Biochemist: Which surface of the target does this binder cover?

Structural biologist: The target is a putative nucleic-acid-binding protein from bacteria that contains a PIN domain. The binder, a helical miniprotein of 79 residues, lays its first helix across a largely hydrophobic patch, while its second helix meets a more polar, charged area alongside. All structures and outcomes here are computed predictions about the interface, not measurements.

Biochemist: The target sequence is: MKVALDTNILAYAEGVNGGARQATTNTWLEAAPIGDVVIPAQALGELFNLLVRKAGRSPADAQEAVLAWRNAYPVVDTSAEIVVQAARLVAHHGLSTWDAVILAAAGAAGCRLLLSEDLQDGFNWGGLTVVNPYTASDRSTDRSTSAKASVDRPASDPYPPLGWLR

The starting binder, our first template, is: MSEEDEEFDFLLRIAFAPFIAEGGTPEEMYEEEQRYFGDAPPEDRERAREIREALEREARRGGSPRSLLRLLRSLLRRR

Predicted complex (target, then binder):
Amino acid sequence: MKVALDTNILAYAEGVNGGARQATTNTWLEAAPIGDVVIPAQALGELFNLLVRKAGRSPADAQEAVLAWRNAYPVVDTSAEIVVQAARLVAHHGLSTWDAVILAAAGAAGCRLLLSEDLQDGFNWGGLTVVNPYTASDRSTDRSTSAKASVDRPASDPYPPLGWLR
Amino acid sequence: MSEEDEEFDFLLRIAFAPFIAEGGTPEEMYEEEQRYFGDAPPEDRERAREIREALEREARRGGSPRSLLRLLRSLLRRR
């Protein structure tokens, strides 16, 4: 089974944002089976820019990080067909352009999951499902205050049940 | 191993990684388990519960993040 990583996953593993979520991200990445993880090329390009522009790394250090990711995991190239599919995703589902490129690349690689913070958790497109792996870290800020919620969330909470992952 | 079994085991890594890396309460772990697996088939719900309880026991014994991760990996169908 193949799982794609969005840019913010890579950034958290690199310790961006003061190391927030770095330990959690590296824990499940370390636990992941060899060969299950793939990286859209767009996510690597965005990581480079984020490391230089936001994390204050030199271009040389950012290049080294990008090369390390490319050497550790298979990378899905951005083809013209992926760009065309991304444009359709923007037109039909209202995704941002670069999020649509990442999603379309994951689909083209035959991924079952895309791990993403920014895309809607549970979004399904052509058998590919988006999962936000950080909802536990943000649980207190995302919880409903309803006294009727069994886990401090409304009954219609957007978090997907496992059954939608079929 | 089926695709559904592979997805389930992958999601076990996601659901319990925050507890392994950063700790948390039994209630927080249960809520995360229910979020991912509450609607799963009974066999899968039972397995998720058994894994949660094993991790809680190891954490109570003072298990480190590394020992908890090793325990999780040993309980998964695919390494």

Each design changes the template, meaning the best binder so far. What is the expected effect of D39I on binding?

Structural biologist: It is expected to diminish binding greatly. Binder D39 sits in a loop against target P161, and with isoleucine there the binder cannot be placed reliably. A branched hydrophobic side chain may suit this loop less well than aspartate, which often supports turns.

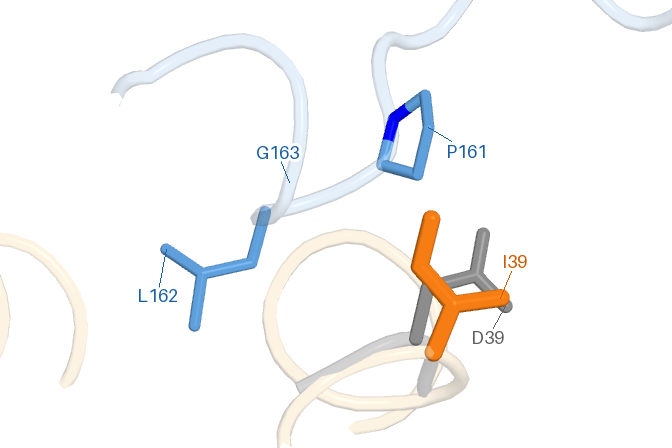
D39I overlaid on the earlier pose near target P161, L162 and G163, with the old side chain gray, the new one orange and target residues blue. Each close-up shows one of several predicted models, with close polar atoms joined by dashes; the text follows the consensus of the predictions, so the two can differ.

Biochemist: Is E32F+F37Y predicted to bind more strongly?

Structural biologist: No, it appears to bind far more weakly. On the binder's second helix, E32 forms a salt bridge with target R139 and touches A136, while F37 rests against target L162. Phenylalanine cannot keep that bridge, and tyrosine adds a hydroxyl to a hydrophobic contact. No dependable pose emerges, and either change could be responsible.

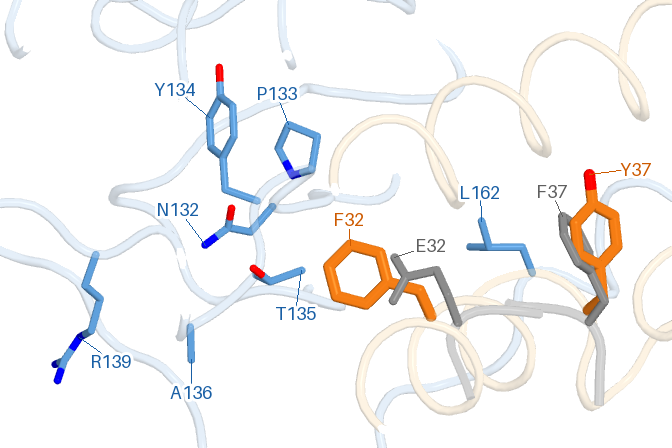
E32F+F37Y near target T135, A136, R139 and L162.

Biochemist: If the template acquires E22M+R78H, which way would binding move?

Structural biologist: Sharply downward, the prediction suggests. Binder E22, on the first helix, hydrogen bonds to target T24. Binder R78, on the fourth, touches target P33 and pairs with D36. Methionine and histidine are poor substitutes for those polar roles, which may be why the binder's placement becomes uncertain.

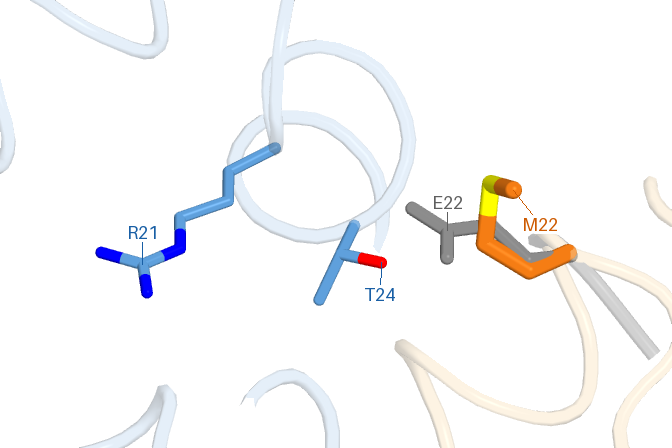
E22M overlaid on the earlier pose near target R21 and T24.

Biochemist: Is E28A+R73F worse at binding than the template?

Structural biologist: Yes, it is predicted to be far worse, with no trustworthy pose. Binder E28, on the second helix, has no steady target contact, and R73, on the fourth, leans on target A31. Both changes replace a charge with a hydrophobic group, but the contacts don't explain so large a drop.

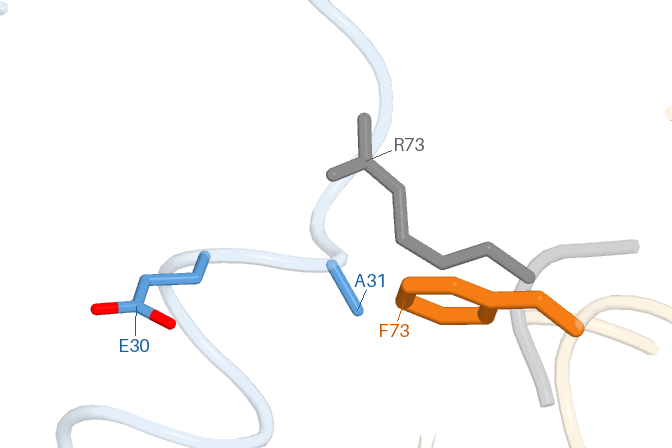
R73F near target E30 and A31.

Biochemist: How's binding affected by D5E+Y36L?

Structural biologist: Positively, in the prediction, so this becomes the template. Binder position 5, on the first helix, makes no steady contact with either acid. On the second helix, Y36 has a backbone hydrogen bond to target L162, whereas L36 only grazes target V131. Binder R35 gains a bond to the backbone of target N132 and binder F10 reaches target W28, though binder R13 loses its bond to target A31. The benefit may be indirect, and neither change can be credited alone.

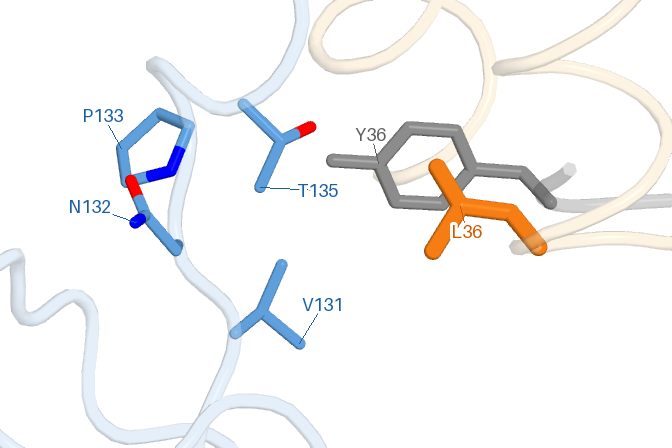
Y36L near target V131, N132, P133 and T135.

Biochemist: What should we expect from E7I+A17L?

Structural biologist: Diminished binding is expected. Both changes lie on the first helix. Binder I7 still touches target M1 and R112 but loses the glutamate's salt bridge to R112. Binder L17 touches target W28 as well as T27. The pose shifts, binder E3 takes over the bridge, and binder A21 leaves target A23. Lost charge or added bulk could be the cause.

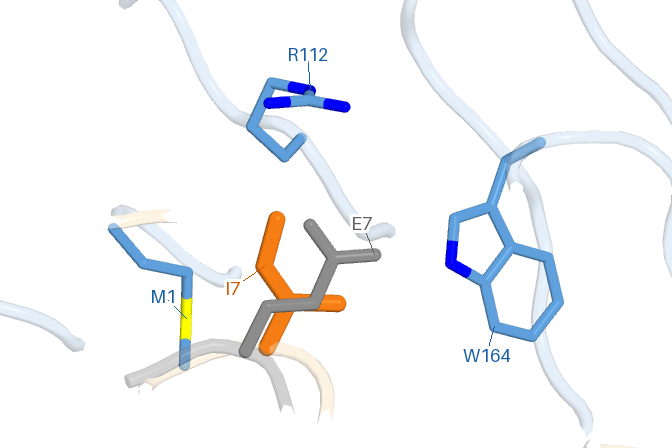
E7I near target M1, R112 and W164.

Biochemist: Is I14V+R35N predicted to bind more tightly?

Structural biologist: No, it appears weaker. On the first helix, binder I14 contacts target W28, L115, V131 and P133, and the smaller valine keeps only W28 and L115. On the second, binder R35 forms a salt bridge with target D121 and hydrogen bonds to N132 and T135. Asparagine instead hydrogen bonds to target D121 and R153, in a shifted pose. Shorter reach may hurt at both positions.

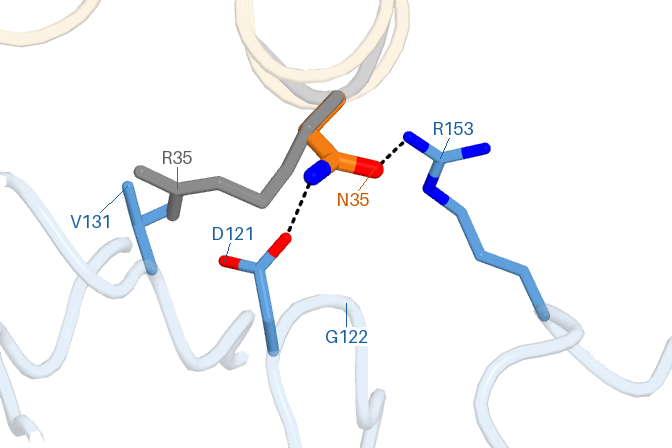
R35N near target D121, V131 and R153, with the old binder overlaid on the new pose.

Biochemist: Suppose the template takes I14D+P18L. Where would binding go?

Structural biologist: Far downward, by the prediction, and no convincing complex forms. Aspartate would put a charge against target W28 and L115, where shedding water is probably costly. Binder P18 fits against target T24 and A136, and leucine alters both its bulk and its backbone constraint. The two effects can't be separated.

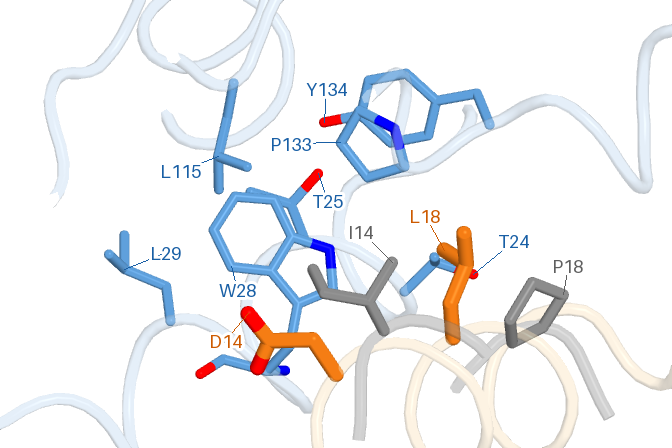
I14D+P18L overlaid on the earlier pose near target T24, W28, L115 and P133.

Biochemist: Is E32D+R35E a poorer binder than the template?

Structural biologist: Yes, it is computed to be worse. The shorter binder D32 still touches target A136 but loses the bond to T135 and the bridge to R139. Binder E35 now pairs with target R139, giving up arginine's links to D121, N132 and T135, and the pose shifts. Removing the like-charge pairing of binder R35 and target R139 apparently doesn't repay the lost network.

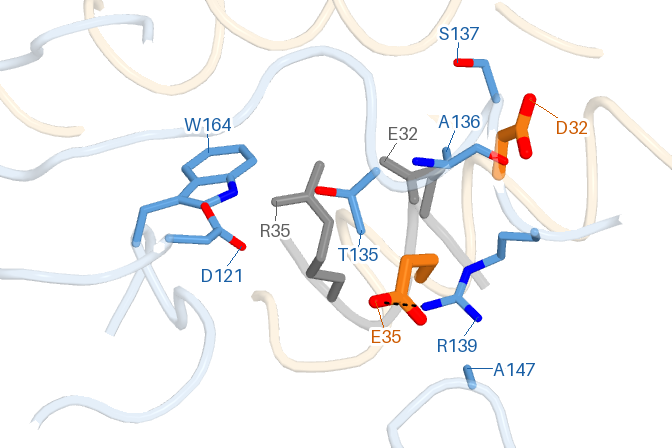
E32D+R35E near target D121, T135, A136 and R139.

Biochemist: How does binding respond to R13I+R61E?

Structural biologist: It is predicted to improve, and both changes carry forward. On the first helix, binder R13 touches only target A31, while isoleucine also reaches W28. Position 61, on the third helix, has no steady contact before or after. Elsewhere, binder E3 gains a salt bridge to target R112 and binder F10 loses target W28. Hydrophobic packing at position 13 is a plausible reason, but the charge reversal could also contribute.

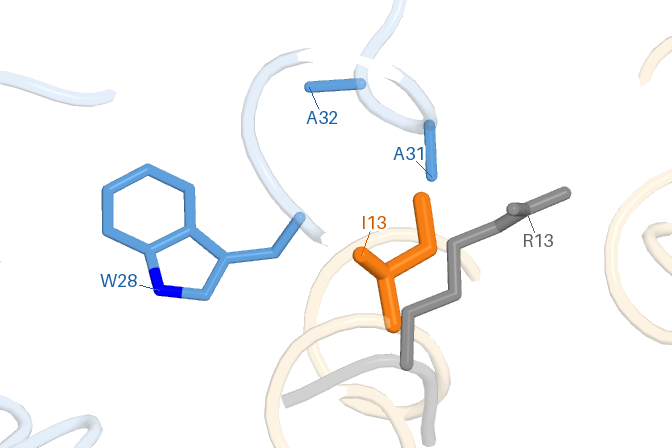
R13I near target W28, A31 and A32.

Biochemist: What is the expected effect of A17L+E32M?

Structural biologist: Binding is expected to fall steeply, with no reliable placement. Binder A17 lies against target T27 and W28, where leucine needs more room. Methionine removes binder E32's bond to target T135 and its bridge to R139. Either could do the damage.

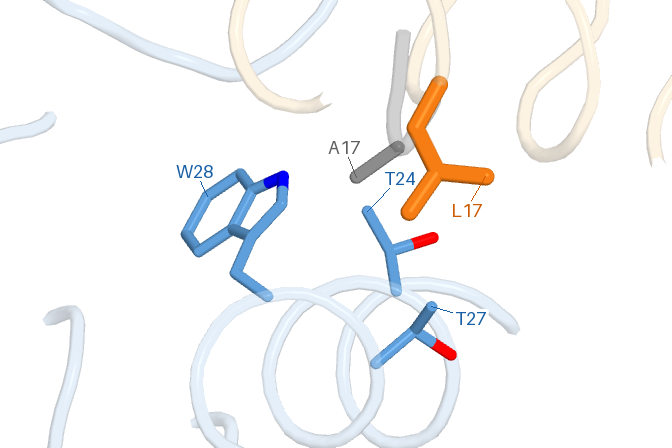
A17L near target T24, T27 and W28.

Biochemist: Is I13H predicted to bind more strongly?

Structural biologist: Yes, it appears stronger, and it becomes the template. Histidine touches target W28 and A31, just as isoleucine does. Around it, binder F10 regains target W28, binder E22 adds a bond to the backbone of target T24, and binder E28 meets target S140, although the bridge from binder E3 to target R112 goes. A flat ring may sit better beside the tryptophan, but histidine's own contacts don't establish that.

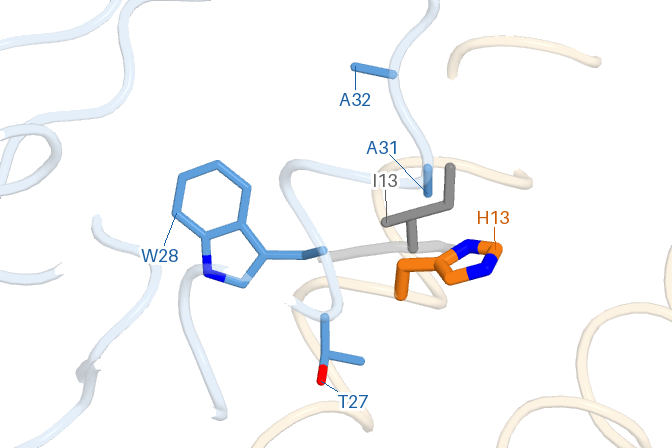
I13H near target T27, W28, A31 and A32.

Biochemist: With Q34E added, which direction would binding move?

Structural biologist: Probably nowhere; the prediction stays about flat, and the template is kept. Binder Q34, on the second helix, has no steady target contact, and glutamate only brushes target P161. The new charge seems too peripheral to matter.

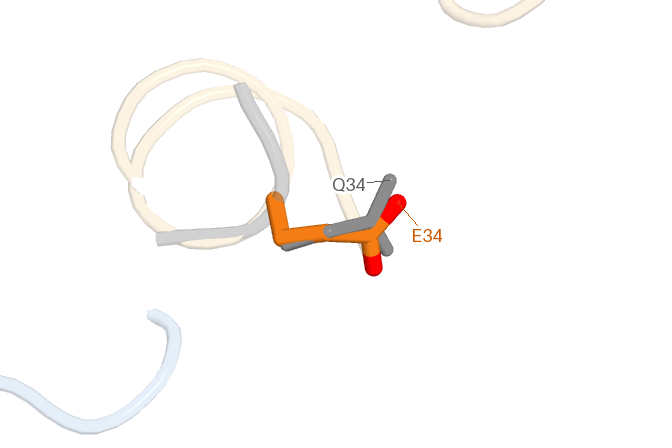
Q34E, with no target residue close enough to be drawn.

Biochemist: Is A17L alone worse than the template?

Structural biologist: Yes, predicted binding is far worse. Leucine keeps alanine's contacts with target T27 and W28, but binder H13 loses target W28, binder A21 loses target A23, and binder E22 loses its bond to the backbone of target T24. New contacts, including binder E7 and L11 with target W164, don't compensate. With the change isolated, the likely reading is that extra bulk pries this stretch of helix from the target.

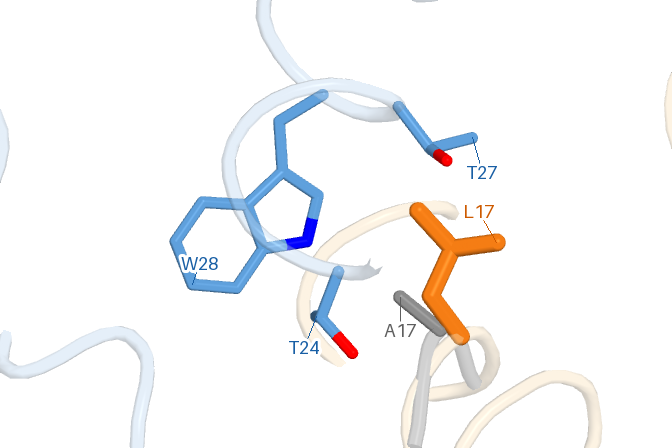
A17L beside target T24, T27 and W28.

Biochemist: How's binding affected by A17L+E31R?

Structural biologist: Very negatively, as modelled. Binder L17 again touches target T27 and W28, while binder H13, P18 and A21 lose target W28, T24 and A23, respectively. On the second helix, E31R turns a salt bridge with target R139 into contact between like charges. That looks unfavorable, but A17L fares very poorly alone, so arginine's share is unclear.

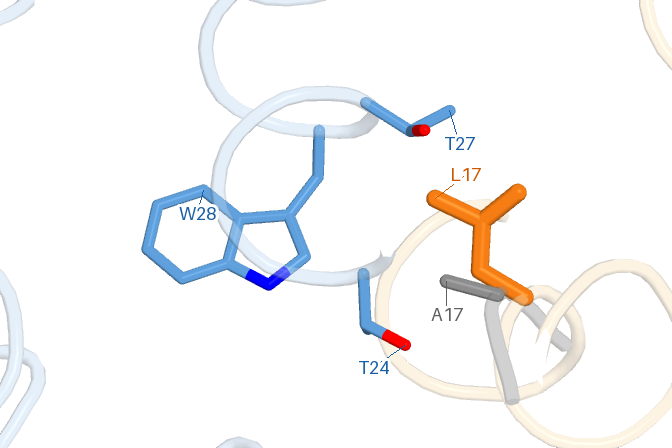
A17L with target T24, T27 and W28.

Biochemist: What effect is expected from E22S?

Structural biologist: It is expected to diminish binding. Serine keeps hydrogen bonds to the side chain and backbone of target T24 and adds contact with target A20, but lacks glutamate's packing against T24. Binder A17, P18 and E28 also lose target W28, A136 and S140, respectively. The shorter side chain may make its bonds at the expense of the surrounding fit.

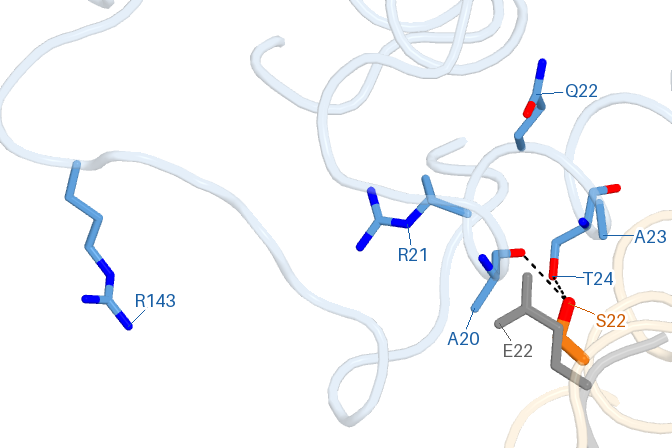
E22S near target A20, A23, T24 and R143.

Biochemist: Which design comes out best overall?

Structural biologist: The template carrying D5E+R13H+Y36L+R61E. It is predicted to bind far better than the starting binder, and its interface is modelled with confidence. Its sequence is: MSEEEEEFDFLLHIAFAPFIAEGGTPEEMYEEEQRLFGDAPPEDRERAREIREALEREAREGGSPRSLLRLLRSLLRRR

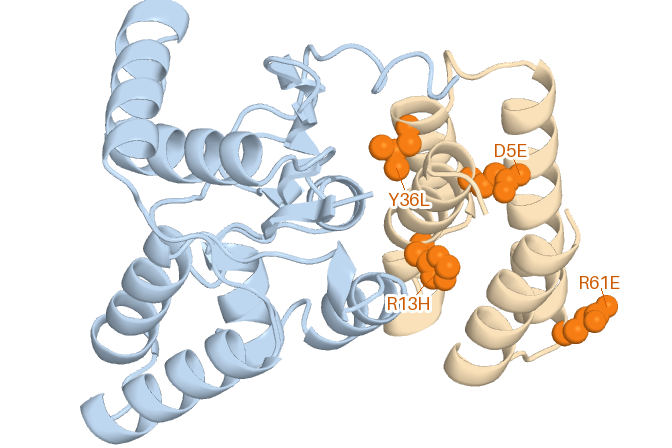
The whole final complex, with the target pale blue, the binder pale orange and side chains that differ from the start as orange spheres.

Biochemist: So what does this target want from a binder?

Structural biologist: The predictions favor a close-fitting hydrophobic face on the first helix, with binder F10 and I14 covering the patch around target W28, L115 and P133. Beside them, position 13 does better with histidine than isoleucine, and position 17 favors a small side chain such as alanine. Glutamates flank that face, with binder E7 pairing with target R112 and binder E22 both bonding to and lying against target T24.

On the second helix, they favor long, complementary charges: binder E31 and E32 for target R139, and binder R35 for target D121, N132 and T135. Leucine is retained at binder position 36, though its support, like that for these charges, comes from paired changes. The predictions argue against bulk at binder position 17, serine at 22 and isoleucine in place of the loop's D39. Less directly, they argue against shrinking or charging position 14 and against shortening, neutralizing or reversing the side chains that form salt bridges.